# Fitting an antibody Fv to a CopC domain

The site on this CopC domain-containing protein from Rhizobium posed a mixed chemical problem. Its strands and loops placed acidic and basic side chains beside small hydrophobic patches and exposed backbone. A binder had to cover the nonpolar surface without stranding the polar groups around it.

Target sequence: MKSAAPADKSTVTGSPSELDLTFTESLNLKFSGVKLTGPDKTAVKLGDPGLTRNDKVLIVPVSSPLGSGTYTVEWHVLSTDGHKTNGSYTFTVKP

Starting antibody Fv: VH: EVQLVESGGGLVQPGGSLRLSCAASGLTFSDNKMSWVRQAPGKGLEWVSVFATGRPPRNADSVKGRFTISRDNSKNTLYLQMNSLRAEDTAVYYCARNLSLTKNPVWGQGTTVTVSS VL: DIQMTQSPSSLSASVGDRVTITCRASQSIGNSLNWYQQKPGKAPKLLIYAASKLASGVPSRFSGSGSGTDFTLTISSLQPEDFAIYYCQEYDPTEQKITFGPGTKVDIK

Computed backbone of the complex, before any changes:
């Protein structure tokens, strides 16, 4: 993963409407995805992911506004050249 | 129910200024990506500006340096400050929520700006 | 910047016809494409999001297909209320930019 918005370990004021994960290689959307865990350790429902930017940007809609706290993003991707990678990062929502 | 209502349009001379407002009900602006989109008479849709939580505001190249998007969360209102207006800025201006990969974008009714001598 | 084109620019059709409108992007945008319908004096209405997903309350005669650079909106059986202008729209979160296609006008024959 090259970058994300919200960025790893960042703090944002108010709820983001989506998670945007940028990669160095083009992704296979069918085998790529994101999980979001709230500050209470429960899964947060997300919208269906999409791709753009020569298939290097994974776009994940946030279905409902996020409350305050620290969220954990877990991602897994399959690049179109067949490489599988995964990782995690966090961001914090303030009112 | 989410509603967006634009206001502040009117007739203005070239070089003039105007501030558009977009009042929202049924949503909290800080939780949403907000955009201005315009449509000149008989023309297509043109994105103008976007404001999103945690990102710097962005403007289309055609209005960069002249228009400024902002919001007032206490009034639940989005603004578009338009300076140095030109005839080509004549359009209906729409406020819109979440022009992304979601099934529920919201558009206002539009407010008309006419830039003419 | 991503350039969007639409084809045709206009068409005339009868009620009951199958109508196909295409949109092309200058680079791959994956499935990050939406379709809107706009009637005179009204704000645009979302029909299809993420290339192929039907928006809430939209009749099933509307469908979207395609990925990458080439996308299609299909109206399987044109109804009187479908005479409008149709726009495709891409979404690029990296630059926070949005680009609309030039539109396709669907007129009554």
């Amino acid at each position: 993963m090259k970058s994300a918005a919200p960025a790893d370990k960042s703090t944002v004021t108010g709820s983001p409407s989506e998670l945007d994960l940028t990669f160095t290689e083009s992704l296979n959307l069918k085998f790529s995805g994101v999980k979001l865990t709230g500050p209470d350790k429960t899964a947060v429902k997300l919208g269906d992911p999409g791709l753009t930017r020569n298939d290097k940007v994974l776009i994940v809609p946030v279905s409902s506004p996020l409350g305050s706290g620290t969220y954990t993003v877990e991602w897994h991707v399959l690049s179109t050249d067949g490489h599988k990678t995964n990782g995690s990062y966090t961001f914090t929502v303030k009112p | 129910e989410v509603q967006l209502v634009e206001s502040g349009g009117g007739l203005v001379q070239p070089g003039g200024s105007l501030r558009l407002s977009c009042a929202a009900s049924g949503l909290t602006f800080s939780d949403n990506k907000m955009s201005w989109v315009r449509q000149a008479p008989g023309k297509g849709l043109e994105w103008v500006s976007v404001f999103a939580t945690g990102r710097p505001p962005r403007n289309a190249d055609s209005v960069k340096g002249r228009f400024t998007i902002s919001r007032d969360n206490s009034k639940n209102t989005l603004y578009l400050q338009m300076n140095s207006l030109r005839a080509e800025d004549t359009a209906v201006y729409y406020c819109a929520r979440n022009l992304s990969l979601t099934k529920n974008p919201v558009w206002g009714q539009g407010t008309t700006v006419t830039v003419s001598s | 910047d991503i350039q969007m084109t639409q084809s045709p620019s206009s068409l005339s059709a009868s009620v009951g016809d199958r109508v196909t409108i295409t949109c092309r992007a200058s680079q791959s945008i994956g499935n990050s494409l939406n379709w809107y319908q706009q009637k005179p004096g009204k704000a645009p209405k979302l029909l299809i999001y993420a290339a192929s997903k039907l928006a809430s309350g939209v009749p099933s005669r509307f469908s979207g297909s395609g990925s990458g650079t080439d996308f299609t909106l299909t109206i399987s059986s044109l109804q009187p209320e479908d005479f409008a202008i149709y726009y495709c729209q891409e979404y690029d979160p990296t630059e926070q930019k949005i680009t609309f296609g030039p539109g396709t006008k669907v007129d009554i024959k």

All structures and changes in binding came from computation, not experiment. Residues were numbered sequentially along each chain. Each variant was compared with the parent sequence, meaning the best design up to that point.

## 1. Heavy-chain N32G and light-chain Y91K

Heavy-chain N32 grazed target S15, while light-chain Y91 hydrogen-bonded to target E18 and lay against E18 and I59. In the prediction, the pair appeared detrimental to binding and was dropped. Glycine remained peripheral, and lysine only brushed target T52 and I59. Losing a ring that served both polar and nonpolar neighbours was the likely cost.

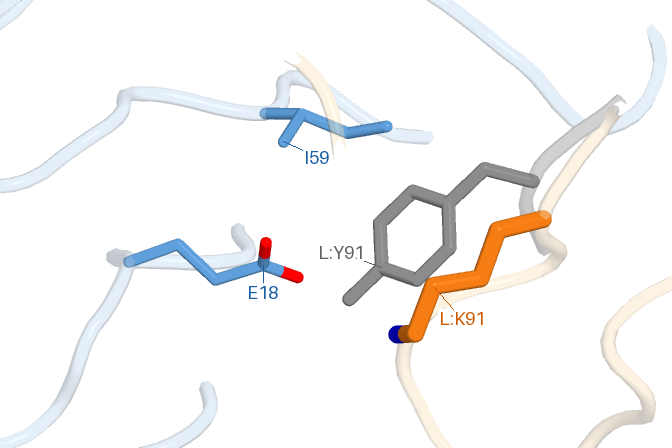
Light-chain Y91K near target E18 and I59, with the old side chain gray, the new one orange and target residues blue. Each close-up shows one of several predicted models, with close polar atoms joined by dashes; the text counts only contacts that most of the models share.

## 2. Heavy-chain D31T and light-chain N31V

Heavy-chain D31 hydrogen-bonded to the backbone of target S15 and touched P65. Light-chain N31 hydrogen-bonded to the backbone of target L51. Per the model, these edits probably impaired recognition, so the parent sequence stayed. Both replacements made only glancing contact, suggesting that the lost backbone bonds mattered on at least one side.

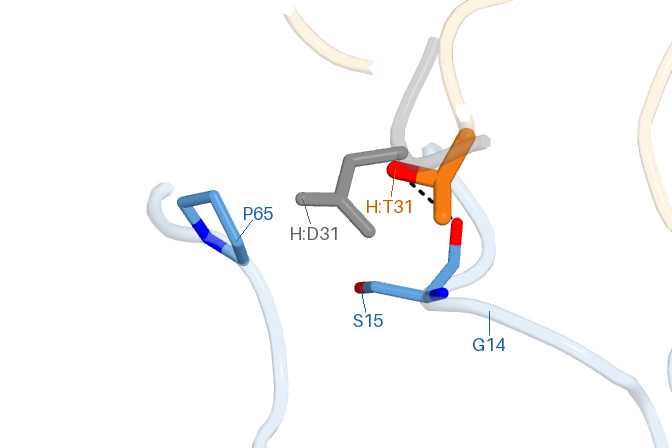
Heavy-chain D31T beside target G14, S15 and P65.

## 3. Heavy-chain G54S and light-chain P93M

Heavy-chain G54 skimmed target V12, and light-chain P93 rested on target D20, T52 and I59. With both edits engineered in, the target was predicted to find a looser partner, and neither was kept. Serine settled against V12, while methionine traded T52 for E18. Proline's rigidity may have helped shape CDR-L3.

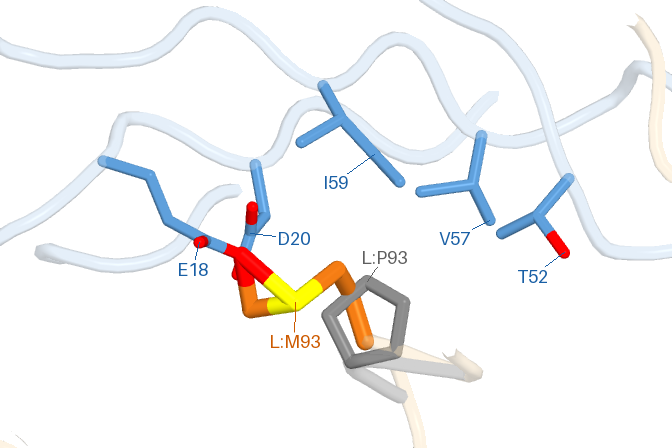
Light-chain P93M among target E18, D20, T52, V57 and I59.

## 4. Heavy-chain S30R with light-chain S28K and D92E

Heavy-chain S30 lightly touched target T13 through S15. Light-chain S28 hydrogen-bonded to target N54 and D55, and light-chain D92 formed a salt bridge with target R53. The trio appeared beneficial to predicted binding and entered the parent sequence.

Arginine lay along target T13, G14 and P95, hydrogen-bonding to the P95 backbone. Lysine kept the backbone bond to N54 but lost D55, and glutamate held R53 while reaching T52. Longer side chains plausibly covered more of the site's rim, though no edit was isolated.

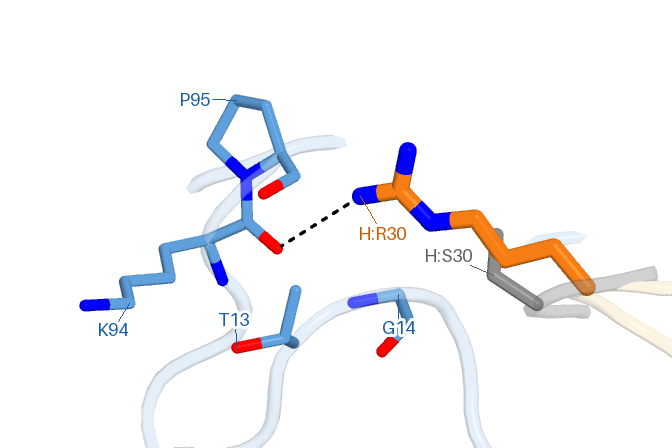
Heavy-chain S30R near target T13, G14, K94 and P95.

## 5. Light-chain S32A and Y91K

Light-chain S32 shared a backbone hydrogen bond with target L51 and touched T52, while Y91 still bridged target E18 and I59. Per the model, the edits probably impaired recognition severely, and they were discarded. Alanine lost the L51 bond. Lysine this time formed a salt bridge with E18 but left I59, suggesting that charge pairing could not make up for the lost ring and backbone bond.

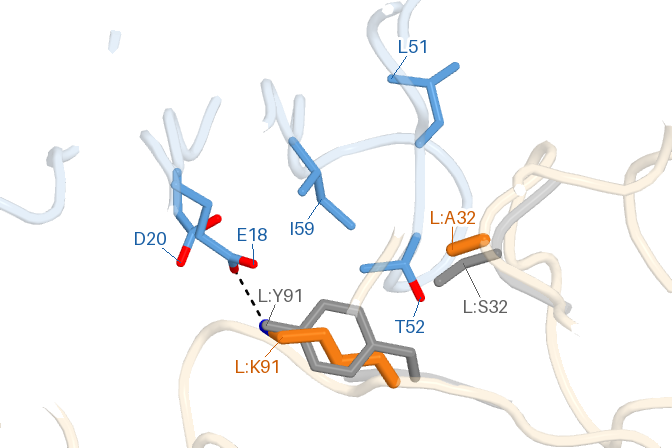
Light-chain Y91K and S32A near target E18, D20, L51, T52 and I59.

## 6. Heavy-chain F29L and light-chain T94V

Heavy-chain F29 had no stable contact with the target, and light-chain T94 leaned on target V57. Given these edits, the target was expected to find a tighter partner, and both were carried forward. Leucine also stayed off the target, while valine touched V57 and R53. Swapping a hydroxyl for a methyl probably suited this nonpolar spot, although an indirect effect of F29L remained possible.

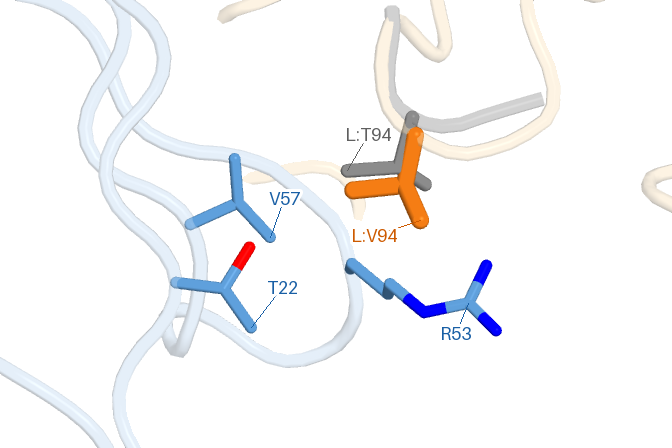
Light-chain T94V beside target T22, R53 and V57.

## 7. Heavy-chain D31L and S100Y

Heavy-chain D31 still held the backbone of target S15, and heavy-chain S100 grazed target E18. The pair appeared strongly detrimental to modelled binding and was rejected. Leucine kept only the contact with target P65, while tyrosine hydrogen-bonded to the S17 backbone. Light-chain N31 also lost its backbone-to-backbone bond with target L51, hinting that the added bulk shifted the Fv.

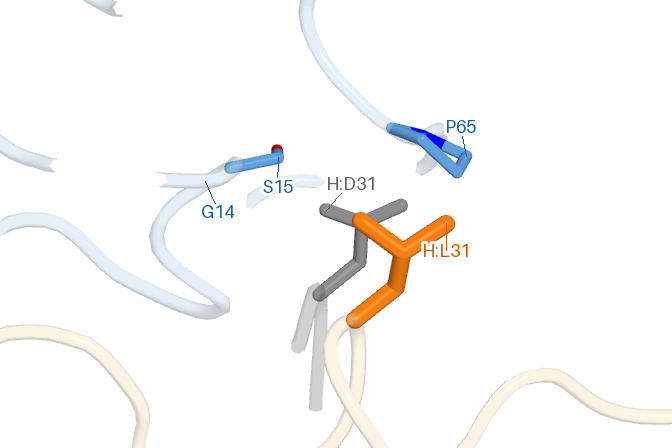
Heavy-chain D31L near target G14, S15 and P65.

## 8. Heavy-chain K33R and G54S

Heavy-chain K33 formed a salt bridge with target E18, and G54 skimmed target V12. Per the model, these edits probably enhanced recognition, and they joined the parent sequence. Arginine gave up the salt bridge and merely brushed target S17. Serine met target A5 and P6, and neighbouring heavy-chain T53 gained a hydrogen bond to the S15 backbone.

A closer CDR-H2 fit may have outweighed the lost ion pair. G54S had also been in variant 3, so its value depended on context or was masked there by P93M.

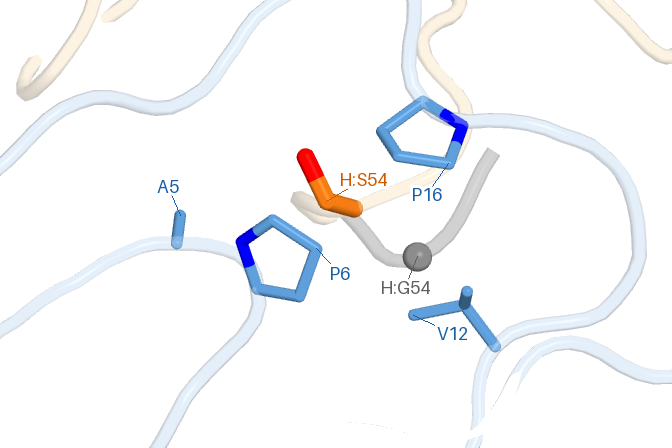
Heavy-chain G54S near target A5, P6, V12 and P16.

## 9. Heavy-chain R33T and light-chain N31L

Heavy-chain R33 lay at the fringe of target S17, while light-chain N31 bonded to the backbone of target L51. With these edits, the target was predicted to find a much looser partner, so the parent sequence stood. Threonine gained a hydrogen bond to S17, but leucine lost the bonds to L51. As in variant 2, a nonpolar side chain seemed ill suited to this exposed backbone.

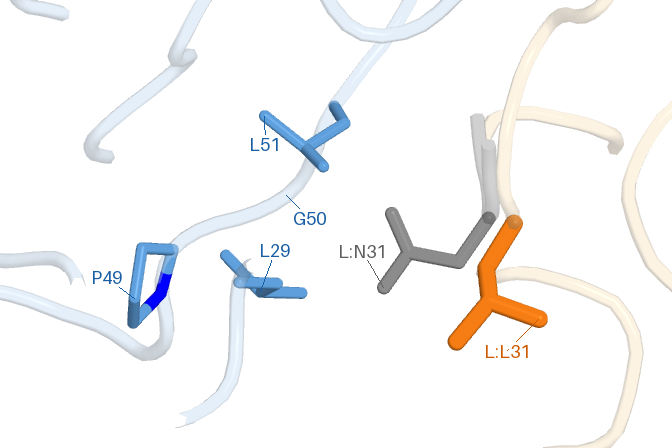
Light-chain N31L beside target L29, P49, G50 and L51.

## 10. Heavy-chain S54I and L101I

Heavy-chain S54 touched target A5 and P6, and heavy-chain L101 covered target I59. The edits appeared inconsequential for predicted binding and were not adopted. I101 still covered I59, and I54 added target V12 and P16. Heavy-chain T53, however, moved off G14 and S15 toward S17, perhaps cancelling the gain.

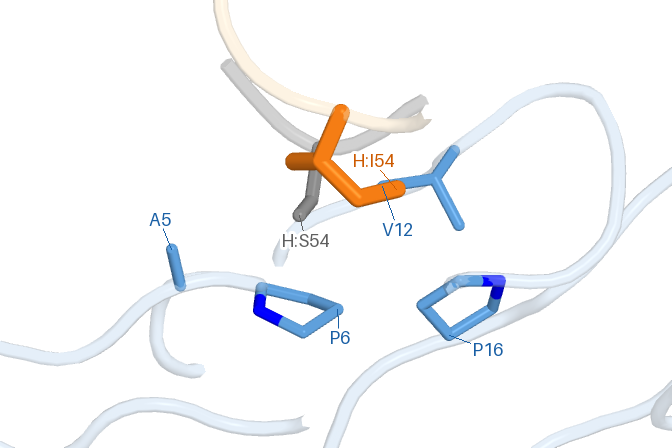
Heavy-chain S54I among target A5, P6, V12 and P16.

## 11. Light-chain P93V and V94E

Light-chain P93 rested on target D20 and I59, and V94 on target R53 and V57. Per the model, the pair probably impaired recognition greatly, and it was set aside. V93 touched more of the target, but E94 only skimmed T22 and V57. A charge beside the nonpolar patch, a loop loosened by losing proline, or both could have been responsible.

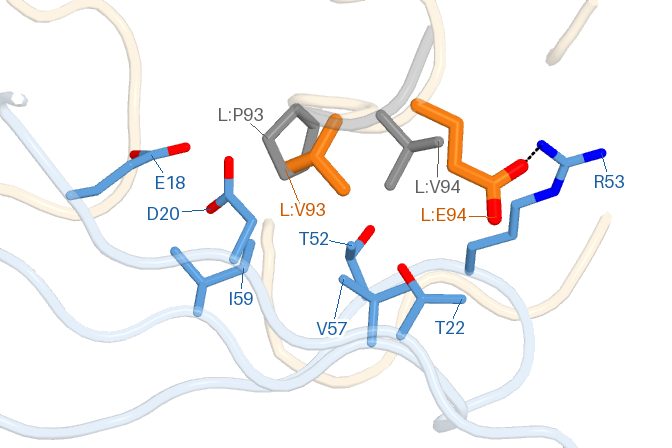
Light-chain P93V and V94E near target E18, D20, T22, T52, R53, V57 and I59.

## 12. Heavy-chain T102S and light-chain P93Y

Heavy-chain T102 grazed target P61, while light-chain P93 sat on target D20 and I59. With both edits installed, the target was expected to find a far looser partner, and neither was retained. Serine made no lasting contact. Tyrosine added target E18, but heavy-chain S54 and R55 lost target A5. Every replacement of P93 had accompanied a predicted loss, consistent with a structural role for proline.

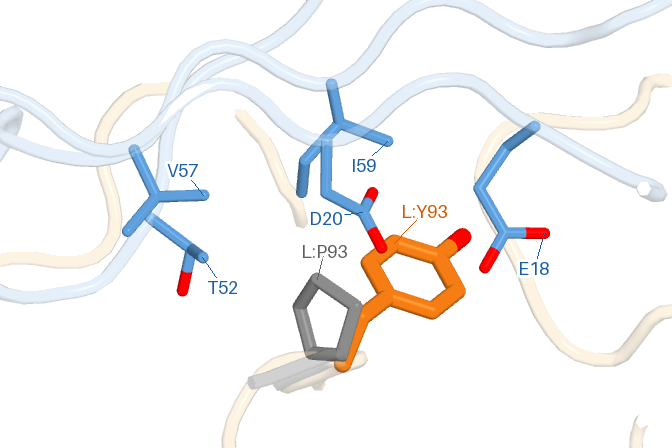
Light-chain P93Y among target E18, D20, T52, V57 and I59.

## 13. Heavy-chain D31S and S54M

Heavy-chain D31 engaged target S15 and P65, and S54 touched target A5 and P6. The pair appeared to make little difference to computed binding, so the parent sequence remained. Serine kept only P65, while methionine spread over P6, V12 and P16. Heavy-chain T53 shifted its hydrogen bonding from target S15 to S17. The D31 bond thus seemed dispensable here, perhaps because the new contacts compensated.

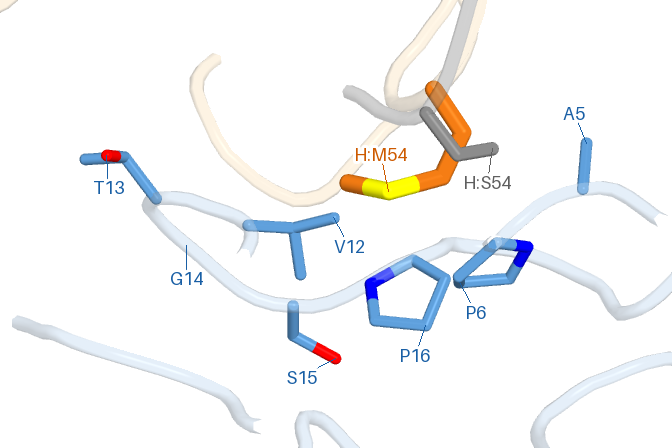
Heavy-chain S54M near target A5, P6 and V12 through P16.

## 14. Heavy-chain T53S with light-chain I29L and V94D

Heavy-chain T53 nestled against target V12, G14, S15 and P16, bonding to the S15 backbone. Light-chain I29 brushed target L51 through R53, and V94 lay on R53 and V57. Per the model, the trio probably impaired recognition, and it was dropped. Serine kept the hydrogen bond but lost the packing, leucine changed little, and aspartate turned to bond with target T22. Reduced nonpolar contact in both chains was the likely cause.

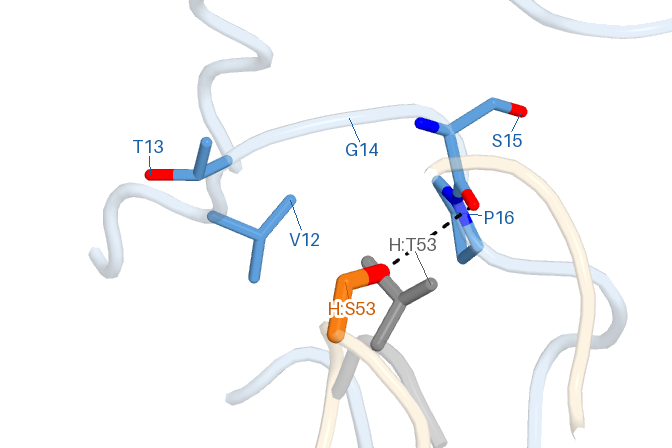
Heavy-chain T53S beside target V12 through P16.

## 15. Light-chain G30L and S32R

Light-chain G30 and S32 both lightly touched target L51 and T52, with G30 also near D55 and S32 near I59. With these edits, the target was predicted to find a much looser partner, and they were rejected. The model could not place the binder reliably, so no new contacts could be read. Large side chains may have crowded CDR-L1 away from the target backbone.

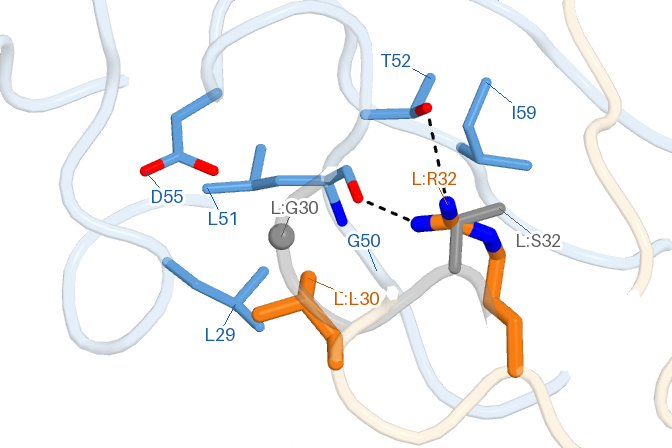
Light-chain S32R and G30L near target L29, G50, L51, T52, D55 and I59.

## What the target wanted

The best design was variant 8, which carried heavy-chain F29L, S30R, K33R and G54S with light-chain S28K, D92E and T94V. It was predicted to bind far better than the start, with a confidently modelled interface.

Final sequence: VH: EVQLVESGGGLVQPGGSLRLSCAASGLTLRDNRMSWVRQAPGKGLEWVSVFATSRPPRNADSVKGRFTISRDNSKNTLYLQMNSLRAEDTAVYYCARNLSLTKNPVWGQGTTVTVSS VL: DIQMTQSPSSLSASVGDRVTITCRASQKIGNSLNWYQQKPGKAPKLLIYAASKLASGVPSRFSGSGSGTDFTLTISSLQPEDFAIYYCQEYEPVEQKITFGPGTKVDIK

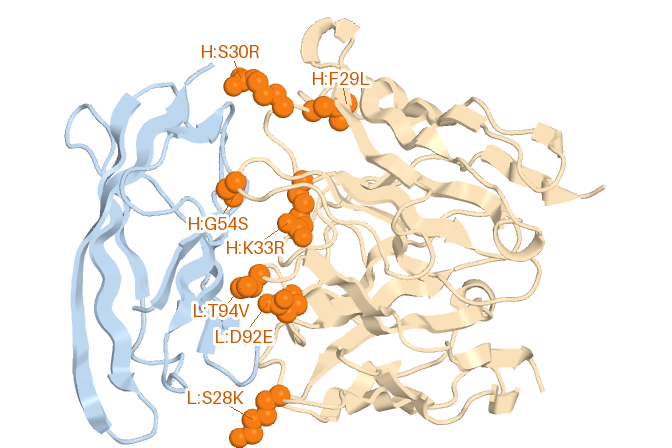
The final complex, with the target pale blue, the binder pale orange and side chains that differ from the start as orange spheres.

In the light chain, the predictions favored tyrosine at 91 spanning target E18 and I59, proline at 93, and valine at 94 against V57. Glutamates at 92 and 95 paired with target R53, and lysine at 53 with D48. N31 and K28 held the target backbone at L51 and N54.

In the heavy chain, they favored arginine at 30 reaching target P95, threonine at 53 against the G14–P16 loop, and a branched hydrophobic residue at 101 over I59. R55 paired with target D20. Position 54 accepted serine or larger nonpolar residues, and position 31 aspartate or, alongside S54M, serine.

The predictions argued against light-chain lysine at 91, acids at 94, nonpolar residues at 31, bulk at 30 and 32, and replacing P93. Because edits always came in groups, these preferences remained inferences.